Q: What chemical problem does this site on a PqqD family protein from Candidatus Cryptobacteroides sp. pose for a nanobody?

A: Its helices mix greasy side chains with acidic ones, so a binder must cover nonpolar surface without stranding charges. All structures and binding effects here come from computation, not measurement.

Q: These are the sequences, each numbered sequentially, without an antibody numbering scheme.

Target: MKIRNRHNIRLRKMGSRYMIVNPSSSAINMTDVYTLNESAAFLMRKCLDSESFEIADLVSWLMEEYDVAPELATADATATAEEWLRLELAES

Starting nanobody: QVQLVESGGGLVQVGGSLRLSCVVSGSIFALGTVGWYRQAPGKRREMVADIDSRGRTEYAGSVKGRFTISRDNAKKTSYLQMNNVKPEDTGVYYCRLERVLDYWGQGTQVTVSS

Modelled complex:
Amino acid sequence: MKIRNRHNIRLRKMGSRYMIVNPSSSAINMTDVYTLNESAAFLMRKCLDSESFEIADLVSWLMEEYDVAPELATADATATAEEWLRLELAES
Amino acid sequence: QVQLVESGGGLVQVGGSLRLSCVVSGSIFALGTVGWYRQAPGKRREMVADIDSRGRTEYAGSVKGRFTISRDNAKKTSYLQMNNVKPEDTGVYYCRLERVLDYWGQGTQVTVSS
Repeated sequence: MKIRNRHNIRLRKMGSRYMIVNPSSSAINMTDVYTLNESAAFLMRKCLDSESFEIADLVSWLMEEYDVAPELATADATATAEEWLRLELAES
Repeated sequence: QVQLVESGGGLVQVGGSLRLSCVVSGSIFALGTVGWYRQAPGKRREMVADIDSRGRTEYAGSVKGRFTISRDNAKKTSYLQMNNVKPEDTGVYYCRLERVLDYWGQGTQVTVSS
């Protein structure tokens, strides 16, 4: 399944945390500010730098950057993608 | 689902030591940032310490040098070692797991007595 981020998503570093800012054509999305930890921001950066991606890409990126087992990387990548789709930060 | 259970709270004398534990159930611990927060009666919840997925730590100024946060990814557990405790350390201590969503424990009471 191919997934892509919505066009207007931006990632801003705020101290040791990262914020997702979705500046839509309306001000409504400014009330939906999400905070990511470092490893979630790492994935979001990879996704934003890609035209599209699949769950397998997220797994590969996590395993290349972090010392995590494939089962944990897969569970994390799947849950992350599902949440970003639910929040409309990504679409498929 | 992710659940956080704090333990190790209780009564401790000024200048003493106490170790808090936060056990996380769920699939995401190793990639999450674990934080410890505290709230005294009538005050806002404040950050005490956190430790990210790479092991980097941050501390509130009021506890730096006295408290140490650590994590054991194999046990899905974070520890907050509290040394040289002071009366102002009294409060409910909460564990927080940050990833994409934030998860909170129900808290454990720490009471510092003279």

In the binder's CDR1, Leu31 nestles against target Ser39, Leu62, Tyr66, Val68 and Asp76. Might a variant with arginine in place of Leu31 be expected to bind more poorly?

A: Yes, far poorer binding is expected. No reliable pose emerges; perhaps this largely nonpolar patch loses its cover.

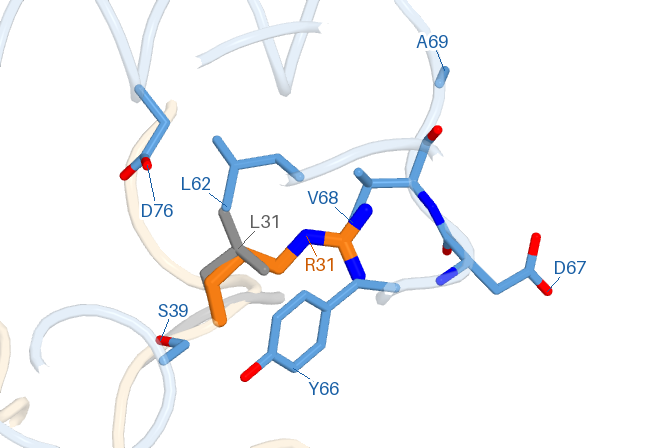
Arginine in place of binder Leu31, overlaid on the earlier pose near target Leu62, Tyr66 and Asp76, with the old side chain gray, the new orange and the target blue. These views use one predicted model apiece and draw its polar contacts as dashes; only those that persist from model to model count as bonds in the text.

Q: Binder Thr33 hydrogen-bonds to target Asn37, while Arg54 pairs with target Glu38 and Glu65, Glu98 with Arg17, and Arg99 with Asp76. Is binding worse or better with tryptophan in place of Thr33, isoleucine in place of Arg54, and leucine at both 98 and 99?

A: Far worse, by prediction, with no dependable pose. Losing so much polar pairing may be responsible, but no single substitution can be blamed.

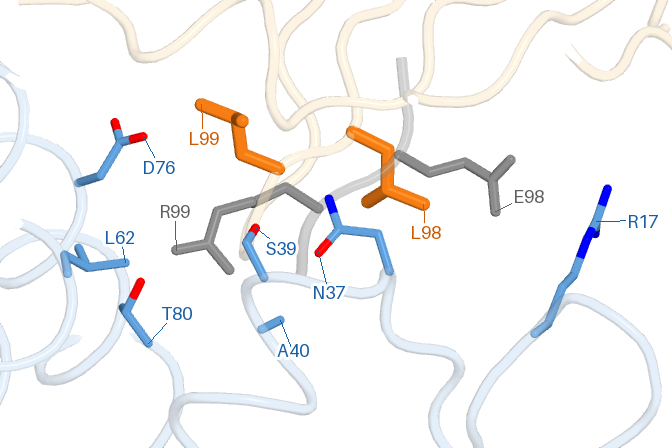
Leucines in place of binder Glu98 and Arg99, near target Arg17, Asn37 and Asp76.

Q: Binder Ser27 grazes target Leu72 and Ala75, Asp50 and Glu98 pair with target Arg17, and Arg99 with Asp76. Does combining isoleucine at 27, glutamate at 50, arginine at 98 and tyrosine at 99 improve binding, or is it a liability?

A: It's a predicted liability. The pose is uncertain, so repulsion between binder Arg98 and target Arg17 is only a guess.

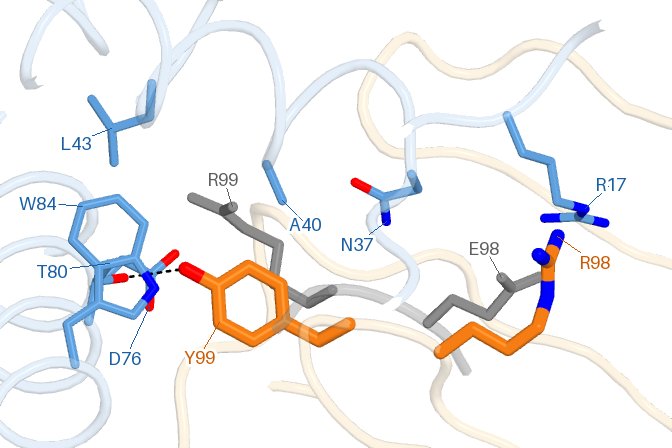
Arginine and tyrosine in place of binder Glu98 and Arg99, near target Arg17 and Asp76.

Q: In CDR3, Val100 rests on target Leu36, Glu83 and Trp84. With tryptophan in place of Val100, is the variant going to bind worse?

A: No, better in the model, making it the current lead. The ring lies against target Ala79, Thr80 and Glu83. Broader helix coverage probably outweighs losses elsewhere, including binder Asp50's salt bridge to target Arg17.

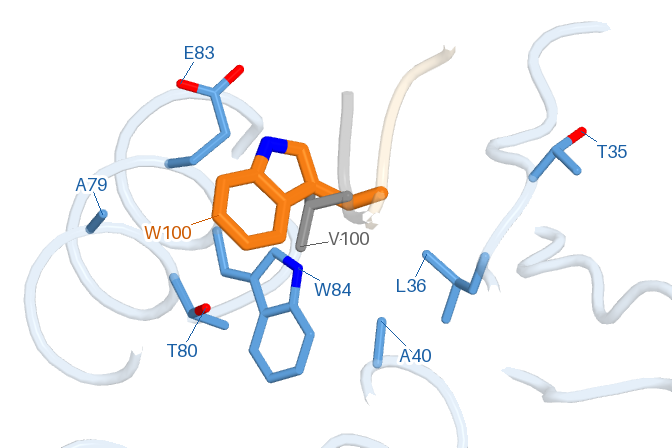
Tryptophan in place of binder Val100, near target Ala79, Thr80 and Glu83.

Q: The current lead's Leu31 still covers target Leu62, Tyr66 and Val68. Is this binder improved by arginine in place of Leu31?

A: It appears not; predicted binding worsens sharply, without a trustworthy pose. Binder Trp100 evidently cannot rescue this substitution.

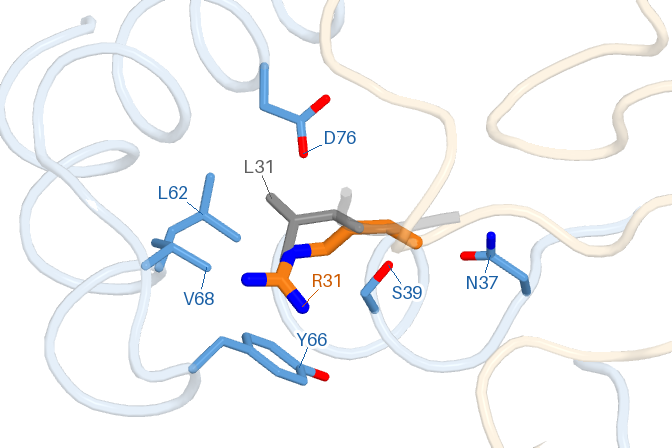
Arginine in place of binder Leu31, near target Leu62, Tyr66 and Val68.

Q: In CDR3, Arg99 pairs with target Asp76, hydrogen-bonds to Ser39 and Thr80, and touches Ala40. Might a variant with leucine in place of Arg99 be expected to bind more poorly?

A: Yes, much poorer binding is expected. Leucine touches target Ala40 and keeps a backbone bond to Asn37, but cannot make arginine's side-chain bonds, which seem important in this setting.

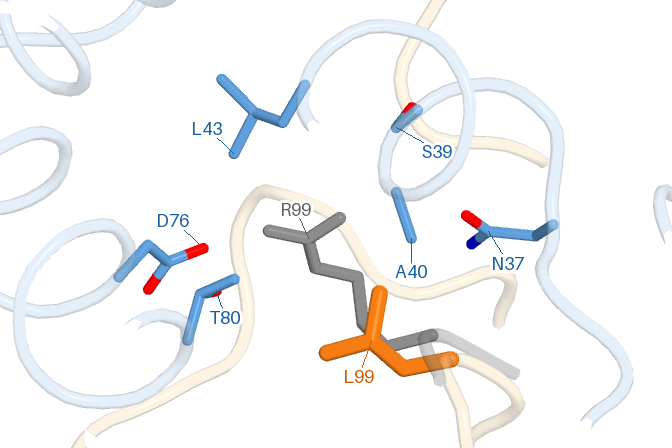
Leucine in place of binder Arg99, near target Ser39, Asp76 and Thr80.

Q: Is binding worse or better with histidine in place of Arg99, that partner of target Asp76?

A: Far worse, the model says, and no pose is convincing. Histidine is shorter and mostly neutral, so probably a poor stand-in.

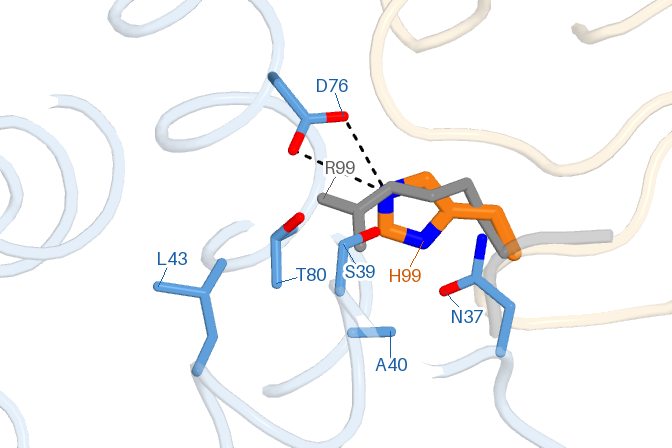
Histidine in place of binder Arg99, near target Ser39, Asp76 and Thr80.

Q: Binder Ser27 touches target Ala75, Asp52 and Arg96 sit near like charges on target Glu38 and Arg17, and Arg99 pairs with Asp76. Does combining arginine at 27, glutamate at 52, histidine at 96 and leucine at 99 improve binding, or is it a liability?

A: It's a large predicted liability. Binder Arg27 pairs with target Glu82 and His96 avoids Arg17, but Glu52 still faces Glu38. Leu99, already costly alone, may explain much of it.

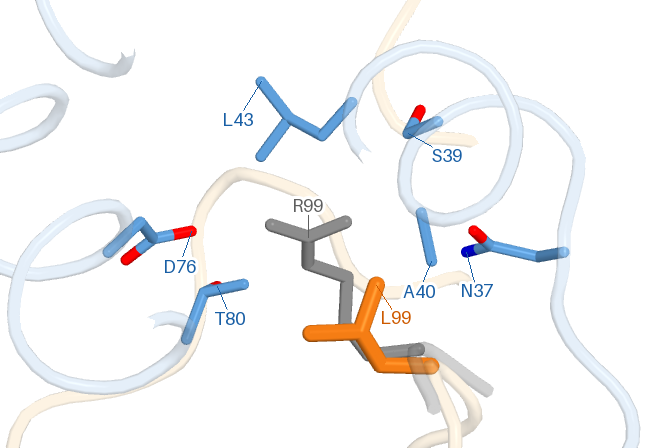
Leucine in place of binder Arg99, near target Ala40 and Asp76.

Q: Binder Gly32 skims target Asn37, Arg99 pairs with Asp76, Trp100 covers Ala79, Thr80 and Glu83, and Asp102 has no lasting partner. With serine at 32, tyrosine at 99, leucine at 100 and phenylalanine at 102, is the variant going to bind worse?

A: Yes, worse by prediction. Binder Tyr99 hydrogen-bonds to target Thr80 but lacks the salt bridge, and Leu100 takes up valine's old contacts. Either could contribute; Ser32 and Phe102 hardly engage.

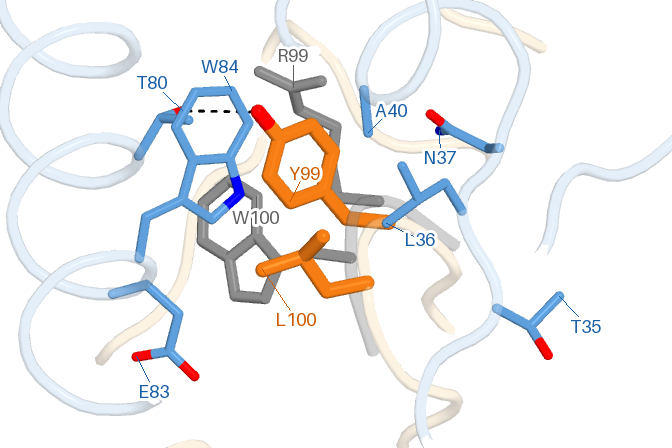
Tyrosine and leucine in place of binder Arg99 and Trp100, near target Thr80 and Trp84.

Q: In CDR2, Arg54 pairs with target Glu38 and Glu65 and leans on Tyr66. Is this binder improved by alanine in place of Arg54?

A: It appears not; computed binding worsens greatly. Alanine holds no contact, presumably lacking both reach and charge.

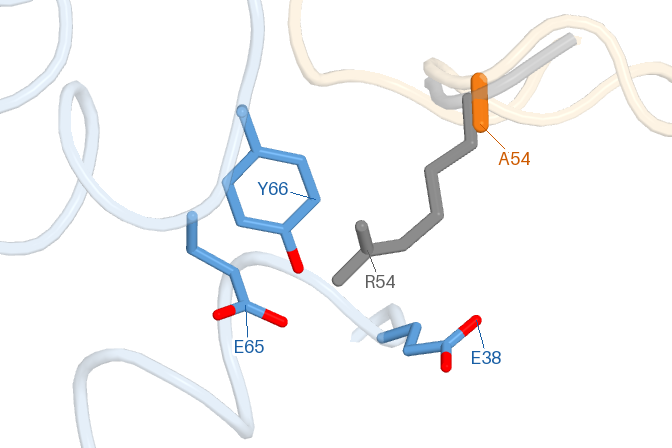
Alanine in place of binder Arg54, near target Glu38, Glu65 and Tyr66.

Q: Might a variant with isoleucine in place of Arg54, beside those same target glutamates, be expected to bind more poorly?

A: Yes, poorer binding is expected, though less drastically than with alanine. Isoleucine also finds no stable contact, suggesting that nonpolar bulk cannot replace charge here.

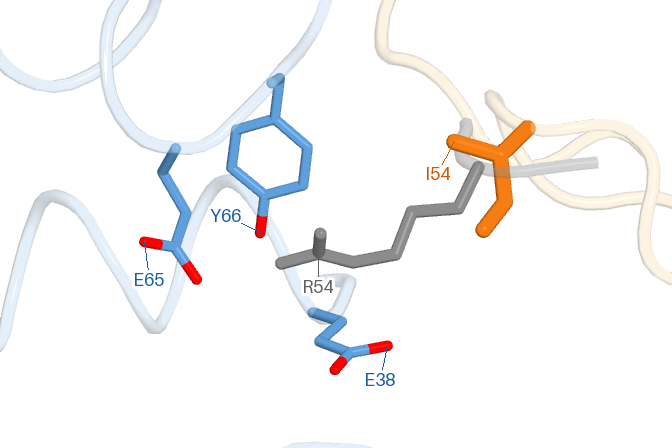
Isoleucine in place of binder Arg54, near target Glu38, Glu65 and Tyr66.

Q: Is binding worse or better with tyrosine in place of Leu31, which sits against target Leu62, Tyr66 and Val68?

A: Much worse, as modelled, with no credible pose. The rigid ring may not fit from this position.

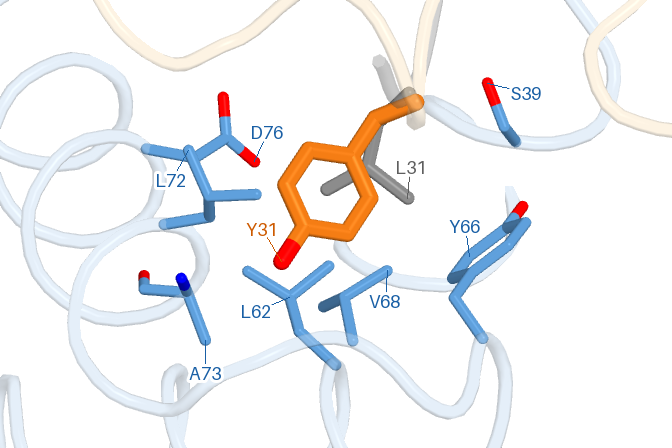
Tyrosine in place of binder Leu31, near target Leu62, Tyr66 and Val68.

Q: In CDR1, Ser27 touches target Ala75. Does threonine in place of Ser27 improve binding, or is it a liability?

A: It's a predicted liability. Threonine loses that contact, and binder Trp100 leaves target Ala79. The extra methyl may shift the fit.

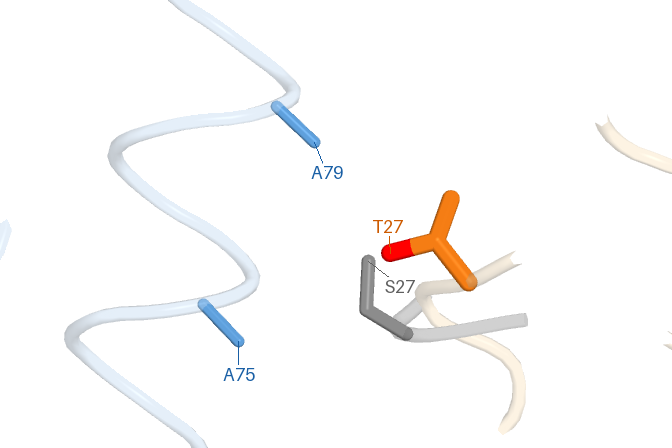
Threonine in place of binder Ser27, near target Ala75 and Ala79.

Q: Binder Ala30 brushes target Leu72, Leu31 covers the Leu62 patch, Arg96 sits near Arg17, and Trp100 lies on Thr80 and its neighbors. With methionine at 30, tyrosine at 31, aspartate at 96 and alanine at 100, is the variant going to bind worse?

A: Yes, far worse in the prediction, and the pose is unresolved. It includes the tyrosine that hurt alone and removes the helpful tryptophan; either might suffice.

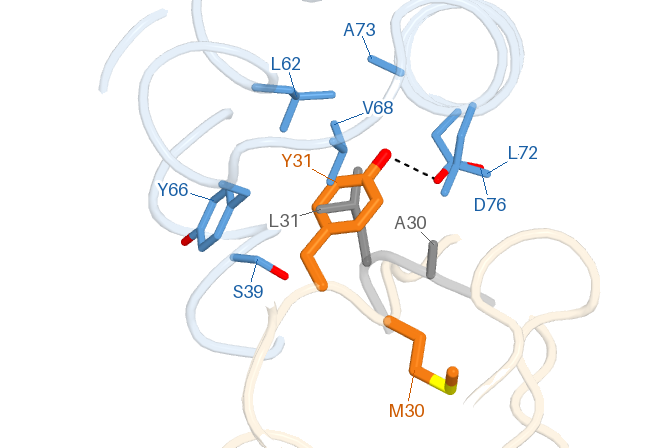
Methionine and tyrosine in place of binder Ala30 and Leu31, near target Leu62 and Leu72.

Q: Binder Ile28 grazes target Asp76 and Ala79, Ala30 brushes Leu72, Leu31 covers the Leu62 patch, and Arg99 pairs with Asp76. Is this binder improved by leucine at 28, tryptophan at 30, arginine at 31 and leucine at 99?

A: It appears so; predicted binding improves, and this becomes the current lead. Binder Trp30 covers target Leu62, Tyr66, Val68 and Leu72 and hydrogen-bonds to Asp76. Binder Arg31 inherits Arg99's bonds to target Asp76, Ser39 and Thr80. Leu28 rests on target Asp76 and Ala79, while Leu99 keeps the backbone bond to Asn37. Substitutions that hurt alone seem acceptable once their old jobs pass to other residues, though none can be credited separately.

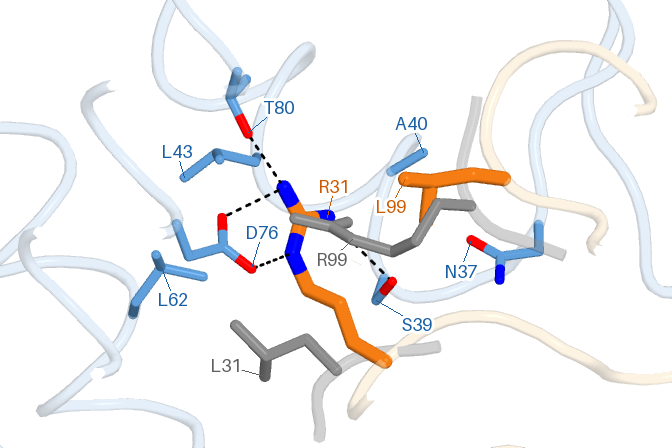
Arginine and leucine in place of binder Leu31 and Arg99, near target Ser39, Asp76 and Thr80.

Q: In CDR3, Glu98 pairs with target Arg17, and its backbone bonds to Asn37. Might a variant with histidine in place of Glu98 be expected to bind more poorly?

A: No; it should bind better by prediction, and becomes the current lead. Histidine gives up the salt bridge, keeps the Asn37 bond and adds one to target Thr35's backbone. Binder Arg96 also no longer crowds target Arg17. Both changes plausibly help.

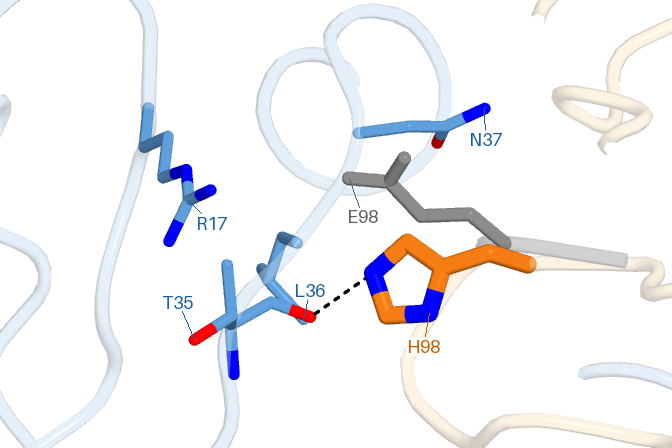
Histidine in place of binder Glu98, near target Arg17, Thr35 and Asn37.

Q: Binder Arg31 pairs with target Asp76, hydrogen-bonds to Ser39 and Thr80, and touches Leu62. Is binding worse or better with isoleucine in place of Arg31?

A: Neither; predicted binding is about unchanged, so arginine stays. Isoleucine still touches target Ser39, Leu62 and Asp76, and the backbones of binder residues 28, 30 and 31 now bond to Asp76, perhaps compensating for the salt bridge.

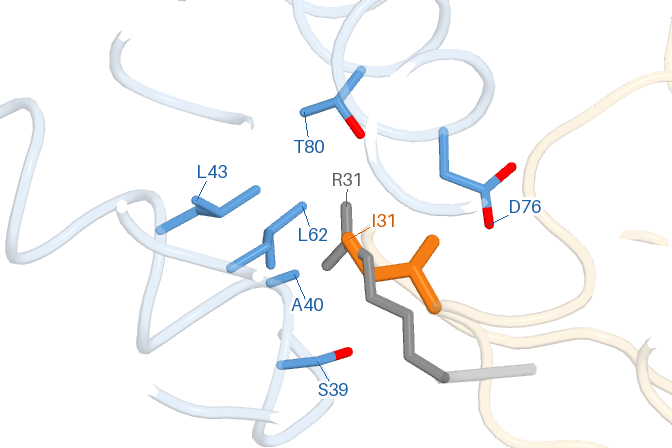
Isoleucine in place of binder Arg31, near target Ser39, Leu62 and Asp76.

Q: Which design is best overall?

A: The one carrying Leu28, Trp30, Arg31, His98, Leu99 and Trp100. It is predicted to bind far better than the start, with a confidently modelled interface.

Final nanobody: QVQLVESGGGLVQVGGSLRLSCVVSGSLFWRGTVGWYRQAPGKRREMVADIDSRGRTEYAGSVKGRFTISRDNAKKTSYLQMNNVKPEDTGVYYCRLHLWLDYWGQGTQVTVSS

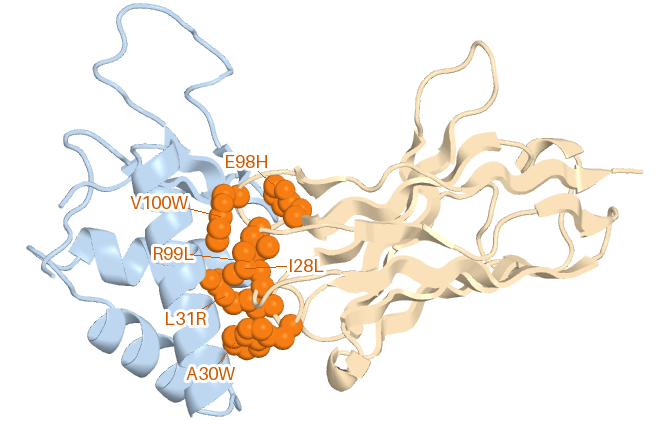
The final complex, target pale blue and binder pale orange, with side chains that differ from the start as orange spheres.

Q: What does this target want from a binder?

A: The predictions favor nonpolar cover over target Leu62, Tyr66 and Val68, supplied by binder Trp30, and tryptophan at 100 against the helix bearing target Thr80 and Glu83. They favor serine over threonine at binder 27, arginine at 54 facing target Glu38, and histidine at 98 bonding to target Thr35, with the backbones of binder 31, 98 and 99 holding target Asn37.

Target Asp76 seems to want polar partners. Binder arginine at 99 or 31 can serve, although isoleucine at 31 does about as well in the final setting. The predictions disfavor nonpolar residues at binder 54, tyrosine at 31, and replacing the starting Leu31 or Arg99 without another residue taking over its job.